Side-chain substitutions in a minibinder against an RHS repeat protein

The target was an RHS repeat protein from a Verrucomicrobiae bacterium.

Target sequence: MKLPTIAPQYLGTGLATGLEHRFRYVARLSNNSGGQNGNSWIVTSLPYLHYSEETIDDMPAEVILMGMGGSQWEWVTGTGYVGRYGTRRRLEESGGDFRVFSPDGAVSTFVGPSADAGVRGRIASSVNASGVTTTVTYDSNQRISSEIRTDPETGNQAGLHYEFETDGVHTGRILSVEKRLVVSGVTHGVHRWAFTYHDGTDSAGSLNDLKTAEELVWDSSQYAWADAGKRYFR

Starting minibinder sequence: MDKYLTRYLGVLVLIDFVEDNGLYEKLNYKDLKEDFEKVQKKAEEYKDGSKEILEEIEKNLKELKNRIDEVYEKSQ

Here is the predicted structure of the unmutated complex.
Amino acid sequence: MKLPTIAPQYLGTGLATGLEHRFRYVARLSNNSGGQNGNSWIVTSLPYLHYSEETIDDMPAEVILMGMGGSQWEWVTGTGYVGRYGTRRRLEESGGDFRVFSPDGAVSTFVGPSADAGVRGRIASSVNASGVTTTVTYDSNQRISSEIRTDPETGNQAGLHYEFETDGVHTGRILSVEKRLVVSGVTHGVHRWAFTYHDGTDSAGSLNDLKTAEELVWDSSQYAWADAGKRYFR
Amino acid sequence: MDKYLTRYLGVLVLIDFVEDNGLYEKLNYKDLKEDFEKVQKKAEEYKDGSKEILEEIEKNLKELKNRIDEVYEKSQ
């Protein structure tokens, strides 16, 4: 039986809105994700905190939110974290983790600065003002495996699911990111990114530079993934 | 190299803030963005991150931040 094309209607009201894999080139700067989308690329659809190495009162002197439109804070003795440039977000430390409070009522939780470099600053979860929880799951190698939003009333889900290269020269690089919907317990793949990386043997790029990024969409009438565009990178 | 990375990310996030809040004319955004793009291009040309190049980039980022801070203070 072919699955009907019901996902847009069902989830067009917000659960899947804005849930997409996004990535941005940042010259010669790695983020806490370690170039998982190729050298010098960061995954901007996964917000993270950057903690300065400089500290005041054993707290990072500066904290920078990457993603979510960005925010910056500085630690002020006697006050706590003070936002820069008029951000309306608050930053608070609790139990070693850091929380970002957004003016719309959302709260996002990030791993604190005392964690290992590969883990610190990564997002663990968020809850929006309506109680929709986003849970971020990581595998045993500390690579993201999923980001899943759950509707608390129906239990339906919208999520991004990650596949990584696990051996060879591209170990630790994202092979694909698939958007899935869970509707009444049935899982539907709807959109996918697929990535390749330079192996260092051609003249167009260094080892693990991003080589191609391909978008695919599920075509339920053909029961197959259909190409929606492919980009080549040097 | 933390000083470089923290300052780079701070300016990157600030450019996004300018765009989101419509501060283009107050901050002379076109010149600011062009100057930041020059810093990005220079960083791309020196993949090894030599100390001299990183210090130049940090200096330029500090100057950009100071320009932004000054305009922001005047807009209060």

Every structure, and every verdict on whether a substitution strengthened, weakened or maintained binding, was computed rather than measured.

The first trial, Leu12Ala+Phe17Leu, scored below the starting design, which remained the baseline. In the binder's first helix, Leu12 had rested against the target's Arg24 and Val26, and Phe17 against its Tyr85. The variant could not be placed reliably. Both substitutions trimmed hydrophobic side chains, which may have cost useful packing, but their effects could not be separated.

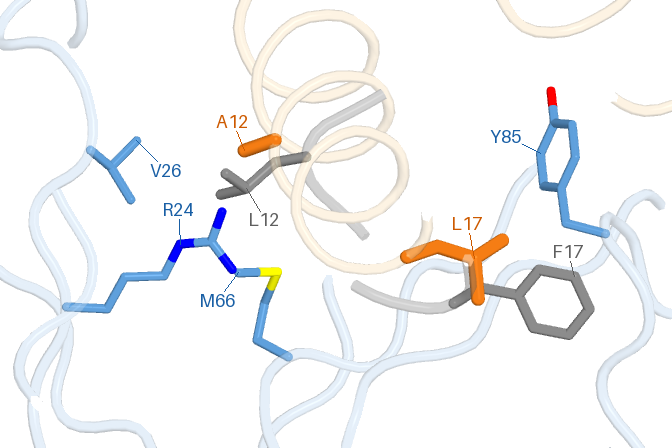
Leu12Ala+Phe17Leu, with old side chains in gray, new ones in orange, and target residues Arg24, Val26, Met66 and Tyr85 in blue. Only one of the repeated predictions is pictured each time, with dashes for its possible hydrogen bonds; the text goes by what most predictions agree on, which may be fewer bonds.

Gly10Ser improved predicted binding and became the baseline. Glycine, in the first helix, had hydrogen-bonded to the target's Gln72 through its backbone. Serine kept that bond and added one from its hydroxyl. The extra bond probably helped, as might serine's greater tendency to stay helical.

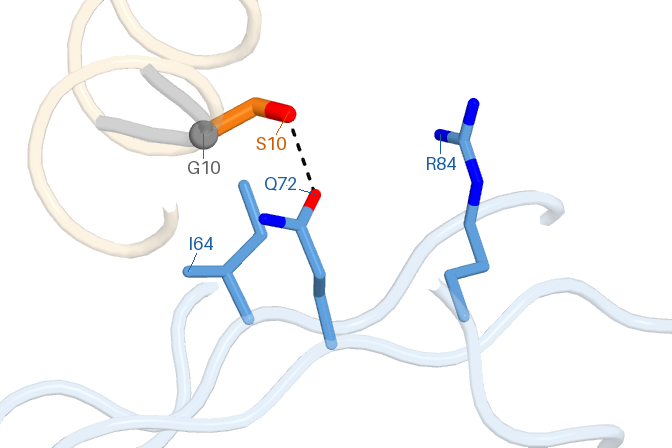
Gly10Ser beside target residues Ile64, Gln72 and Arg84.

Next came Tyr8Trp+Gln40Phe, which scored far below the baseline. The binder's Tyr8 had leaned on the target's Val26, while Gln40, in the third helix, only grazed the target's Ala27. No dependable arrangement emerged afterward. Either larger ring could have crowded this target loop.

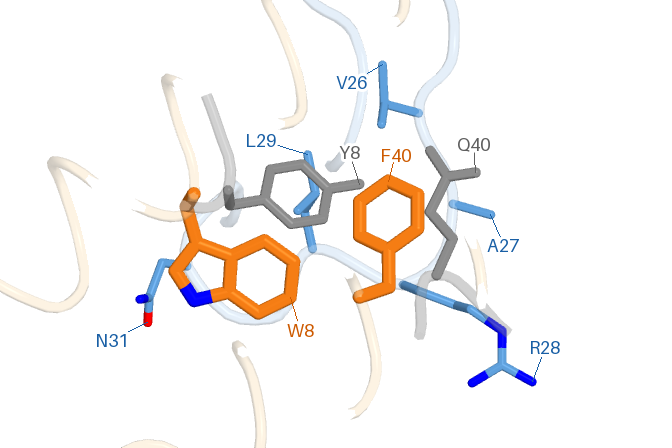
Tyr8Trp+Gln40Phe with target residues Val26, Ala27, Arg28 and Leu29.

Phe17Tyr+Ala43Ile outperformed the baseline in silico by a wide margin, and both substitutions were kept. Binder position 17 made only glancing contact with either ring. In the third helix, however, alanine had scarcely reached the target's Ala27 and Arg28, whereas isoleucine settled against both. Filling that gap with a branched hydrophobic group was a plausible explanation, although neither substitution was tested alone.

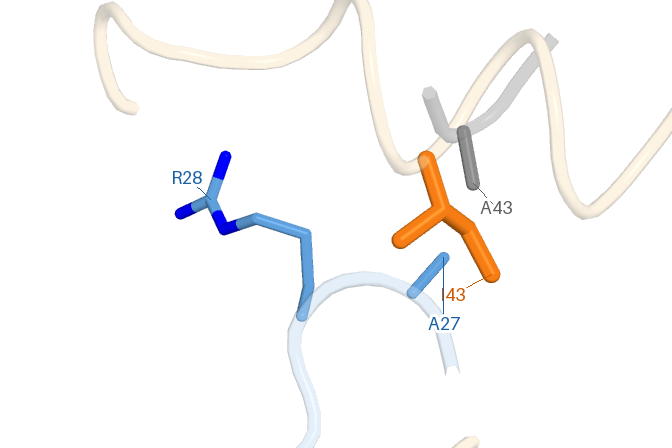
Ala43Ile next to target residues Ala27 and Arg28.

With Tyr8Phe, predicted binding was essentially unchanged, and the baseline kept tyrosine. Removing the hydroxyl eliminated a hydrogen bond to the backbone of the target's Ala27, but the ring still met Val26 and now touched Leu29 on the same loop. The binder's Ile43 and Glu44 also lost contact with the target's Arg28 and Tyr25, respectively. The hydroxyl appeared dispensable.

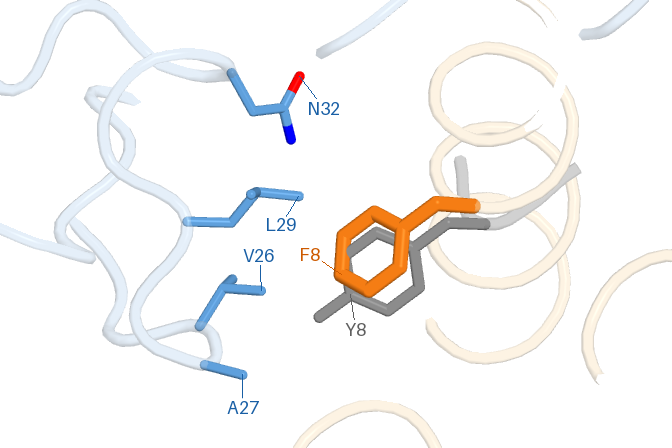
Tyr8Phe among target residues Val26, Ala27 and Leu29.

Tyr72Glu sharply reduced predicted binding. From the binder's fourth helix, Tyr72 had lain against the target's Tyr85 and hydrogen-bonded to the backbone of neighboring Gly86. The glutamate variant had no trustworthy placement. A carboxylate offers neither an aromatic face nor a hydrogen-bond donor, so it probably could fill neither of tyrosine's roles.

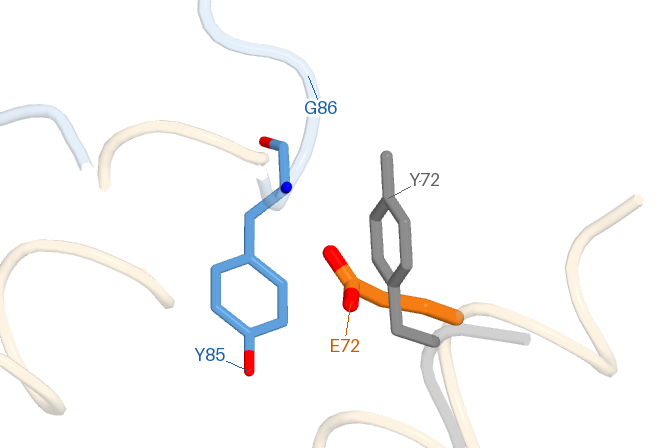
Tyr72Glu, overlaid on the earlier design's pose, with target residues Tyr85 and Gly86.

The seventh trial, Leu5Ala+Tyr46Ile, underperformed in silico. The binder's Leu5 had pressed against the target's His50, which alanine hardly reached. At binder loop position 46, isoleucine preserved a backbone hydrogen bond to the target's Arg28 and added packing there. Farther away, the binder's Lys65 and Ile68 stopped packing against the target's Tyr85, while its Asp69 began to. The shorter side chain, the rearrangement or both could have been responsible.

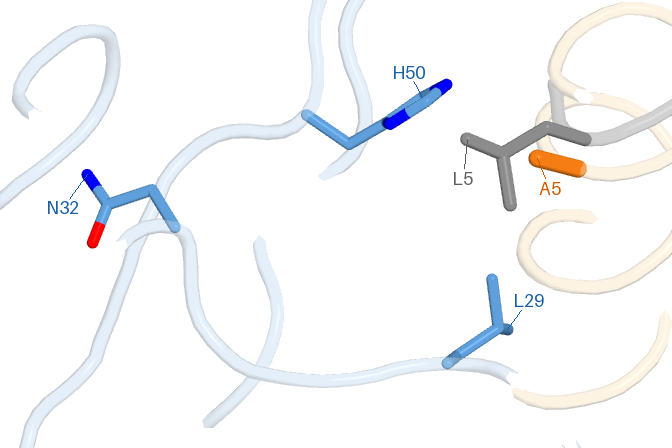
Leu5Ala with target residues Leu29, Asn32 and His50.

Thr6Tyr+Ile43Glu fell far below the baseline. The binder's Thr6 had hydrogen-bonded to the target's His50 while nestling among that residue, Ser52 and Glu62, and Ile43 had covered the target's Ala27 and Arg28. The new complex was too uncertain to interpret. Tyrosine may have been too bulky for threonine's niche, or glutamate poorly suited to a position that had supplied nonpolar packing.

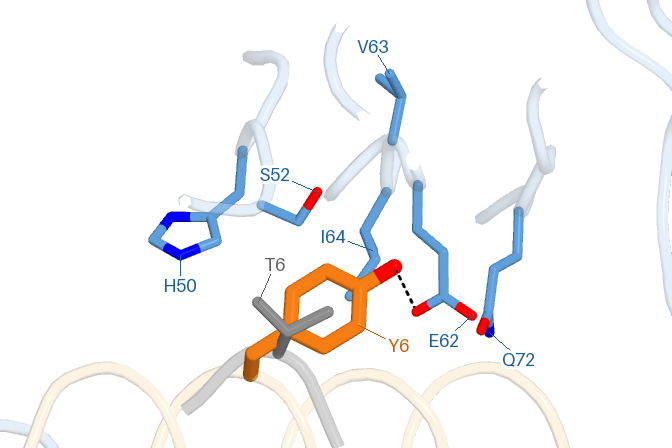
Thr6Tyr amid target residues His50, Ser52, Glu62 and Ile64.

Val13Tyr+Tyr46Leu reduced predicted binding. Val13, in the first helix, had fitted against the target's Ile64, Met66 and Gly70. Tyrosine gave up Ile64 and gained a hydrogen bond to the target backbone at Gly67, while the binder's Leu46 retained the backbone bond to Arg28. Contacts around the target's Tyr85 rearranged just as in the seventh trial. Since both trials removed Tyr46, that loss was as much a suspect as the larger residue at position 13.

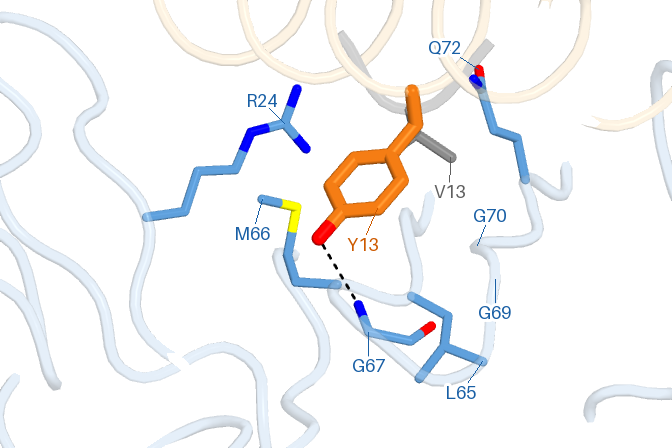
Val13Tyr near target residues Met66, Gly67 and Gly70.

Ser10Asn+Glu44Pro underperformed heavily in silico. The binder's Asn10 kept the hydrogen bonds to the target's Gln72 and added one to Glu62, which also gained a salt bridge from the binder's Arg7. Proline traded Glu44's contacts with the target's Tyr25 and Ala27 for packing against Arg28, and the binder's Asp2 and Lys65 lost some packing. This mixture did not explain so large a drop. Proline, lacking a backbone amide hydrogen, may have disturbed the third helix, though asparagine could not be cleared.

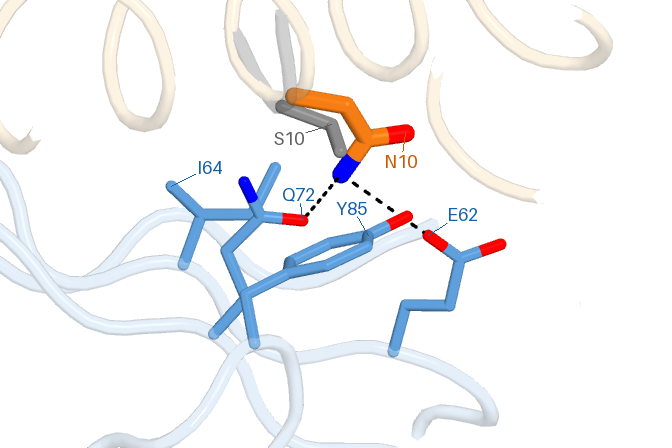
Ser10Asn with target residues Glu62, Ile64 and Gln72.

Asp2Lys scored level with the baseline and was not adopted. Aspartate, in the binder's opening loop, had sat close to the target's similarly charged Glu53. Lysine removed that repulsion and stayed in contact, but formed no salt bridge, and the binder's Glu44 and Lys65 lost some packing. Charge seemed to matter little here, perhaps because water screened it.

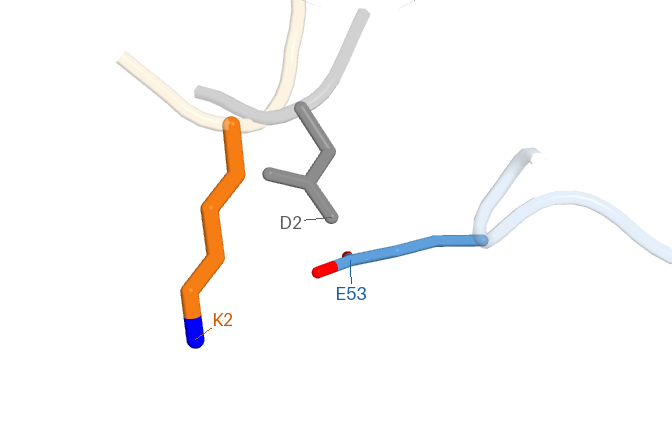
Asp2Lys beside target residue Glu53.

Leu14Phe+Lys42Ile scored above the baseline, and the pair was carried forward. At position 14 in the first helix, both leucine and phenylalanine lay against the target's Tyr85, while neither residue at binder position 42 touched the target consistently. An aromatic partner may have suited Tyr85 better, or isoleucine may have acted within the binder's third helix. The contacts did not settle the matter.

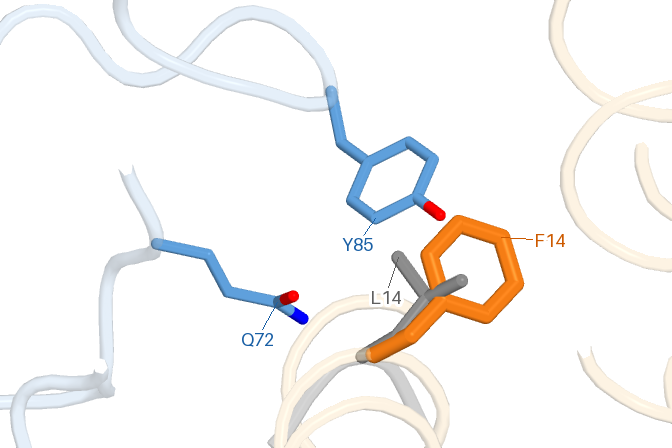
Leu14Phe with target residues Gln72 and Tyr85.

Under Leu9Asp, predicted binding was greatly reduced. From the first helix, Leu9 had spanned His50, Ile64 and Met66 on the target's strands. Aspartate held only Met66, and the binder shifted, with its Asp69 forming a salt bridge to the target's Arg84. The likely cost was pressing a charge onto a largely nonpolar patch, where it would shed water with little in return.

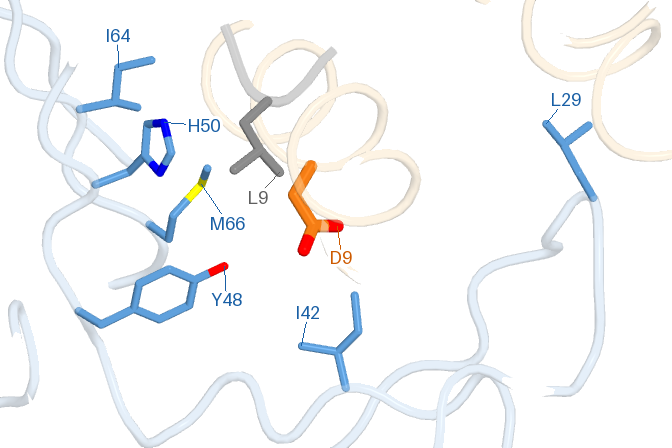
Leu9Asp among target residues His50, Ile64 and Met66.

Glu44Lys left predicted binding about where it was, so glutamate stayed. The binder's Glu44 had hydrogen-bonded to the target's Tyr25 and rested on Ala27, whereas lysine merely brushed them. Those contacts thus seemed expendable, suggesting that their loss had not been the main problem in the earlier proline variant.

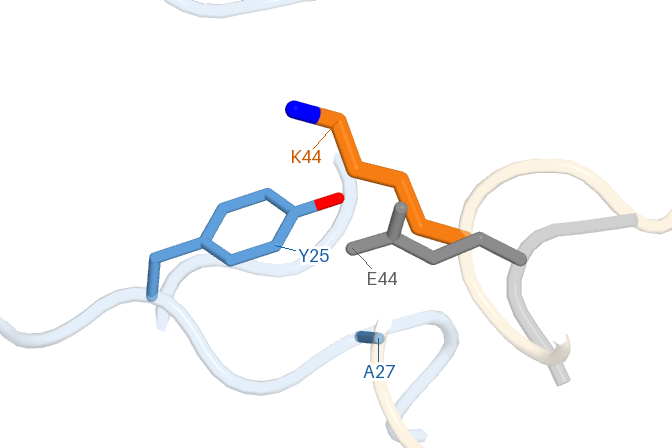
Glu44Lys next to target residues Tyr25 and Ala27.

Leu9Thr+Phe14Gln roughly matched the baseline in silico and did not replace it. Threonine lost the target's His50 but kept Ile64 and Met66, and glutamine still lay against Tyr85. The binder's Lys65 exchanged its hydrogen bond to Tyr85 for a salt bridge with the target's Glu62, while the binder's Leu12 and Glu44 gained packing. These gains may have masked a cost. Still, the contrast with aspartate suggested that position 9 could accept a smaller uncharged residue, and position 14 did not strictly require a ring.

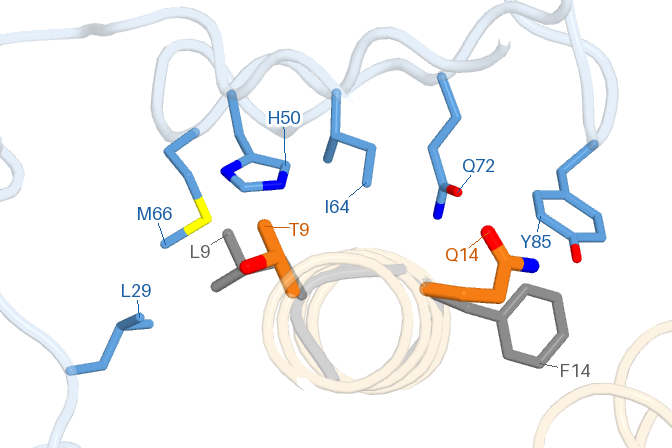
Leu9Thr+Phe14Gln with target residues His50, Ile64, Met66 and Tyr85.

Asp48Lys+Lys65Leu made no appreciable difference to predicted binding, and the baseline stood. Binder loop position 48 had no lasting target contact with either charge. In the fourth helix, Lys65 had hydrogen-bonded to the target's Tyr85 while lying near its positively charged Arg84, whereas leucine only skimmed Tyr85. Losing a bond and relieving a repulsion may have cancelled out.

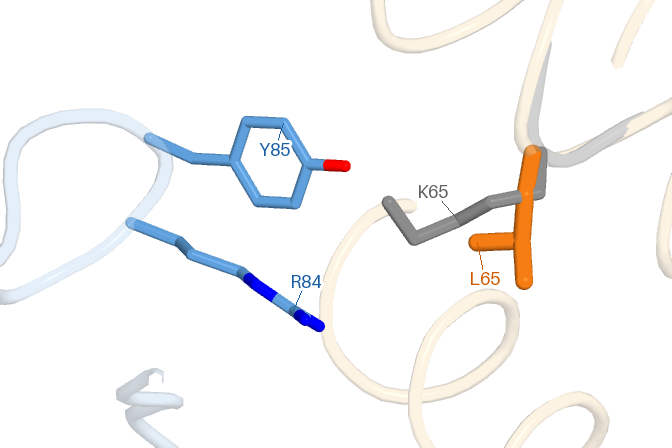
Lys65Leu beside target residues Arg84 and Tyr85.

The best design overall carried Gly10Ser+Leu14Phe+Phe17Tyr+Lys42Ile+Ala43Ile. It scored far above the starting design, and its interface was modelled with confidence.

Final minibinder sequence: MDKYLTRYLSVLVFIDYVEDNGLYEKLNYKDLKEDFEKVQKIIEEYKDGSKEILEEIEKNLKELKNRIDEVYEKSQ

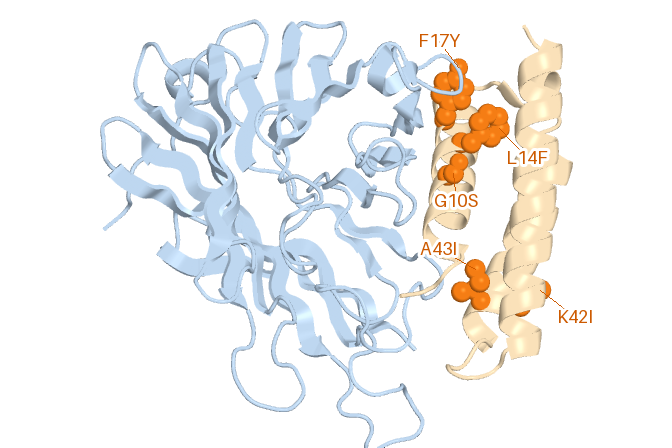
The whole final complex, with the target in pale blue, the binder in pale orange, and side chains that differ from the start as orange spheres.

Taken together, the predictions favored a first helix fitted closely to the target's strands. That meant an uncharged residue at binder position 9 and a compact valine at 13 over the target's Ile64 and Met66, leucine at 5 and threonine at 6 against its His50, and serine at 10 bonding to its Gln72. The binder's Asp16 also formed a salt bridge with the target's Arg24, though its value was never tested.

At the target's Val26 to Leu29 loop, the predictions favored tyrosine or phenylalanine at binder position 8 and hydrophobic isoleucine at 43. Around the target's Tyr85, they favored keeping the binder's Tyr72, accompanied by Phe14, Ile68 and Asp69. Changes of charge at binder positions 2, 44, 48 and 65 were tolerated but brought no predicted gain.

The clearest things to avoid were acidic residues at binder positions 9 and 72. With less certainty, because the substitutions came in pairs, the predictions also disfavored larger rings at 6, 8, 13 or 40, smaller side chains at 5, 12 or 17, glutamate at 43, asparagine at 10 combined with proline at 44, and replacing Tyr46.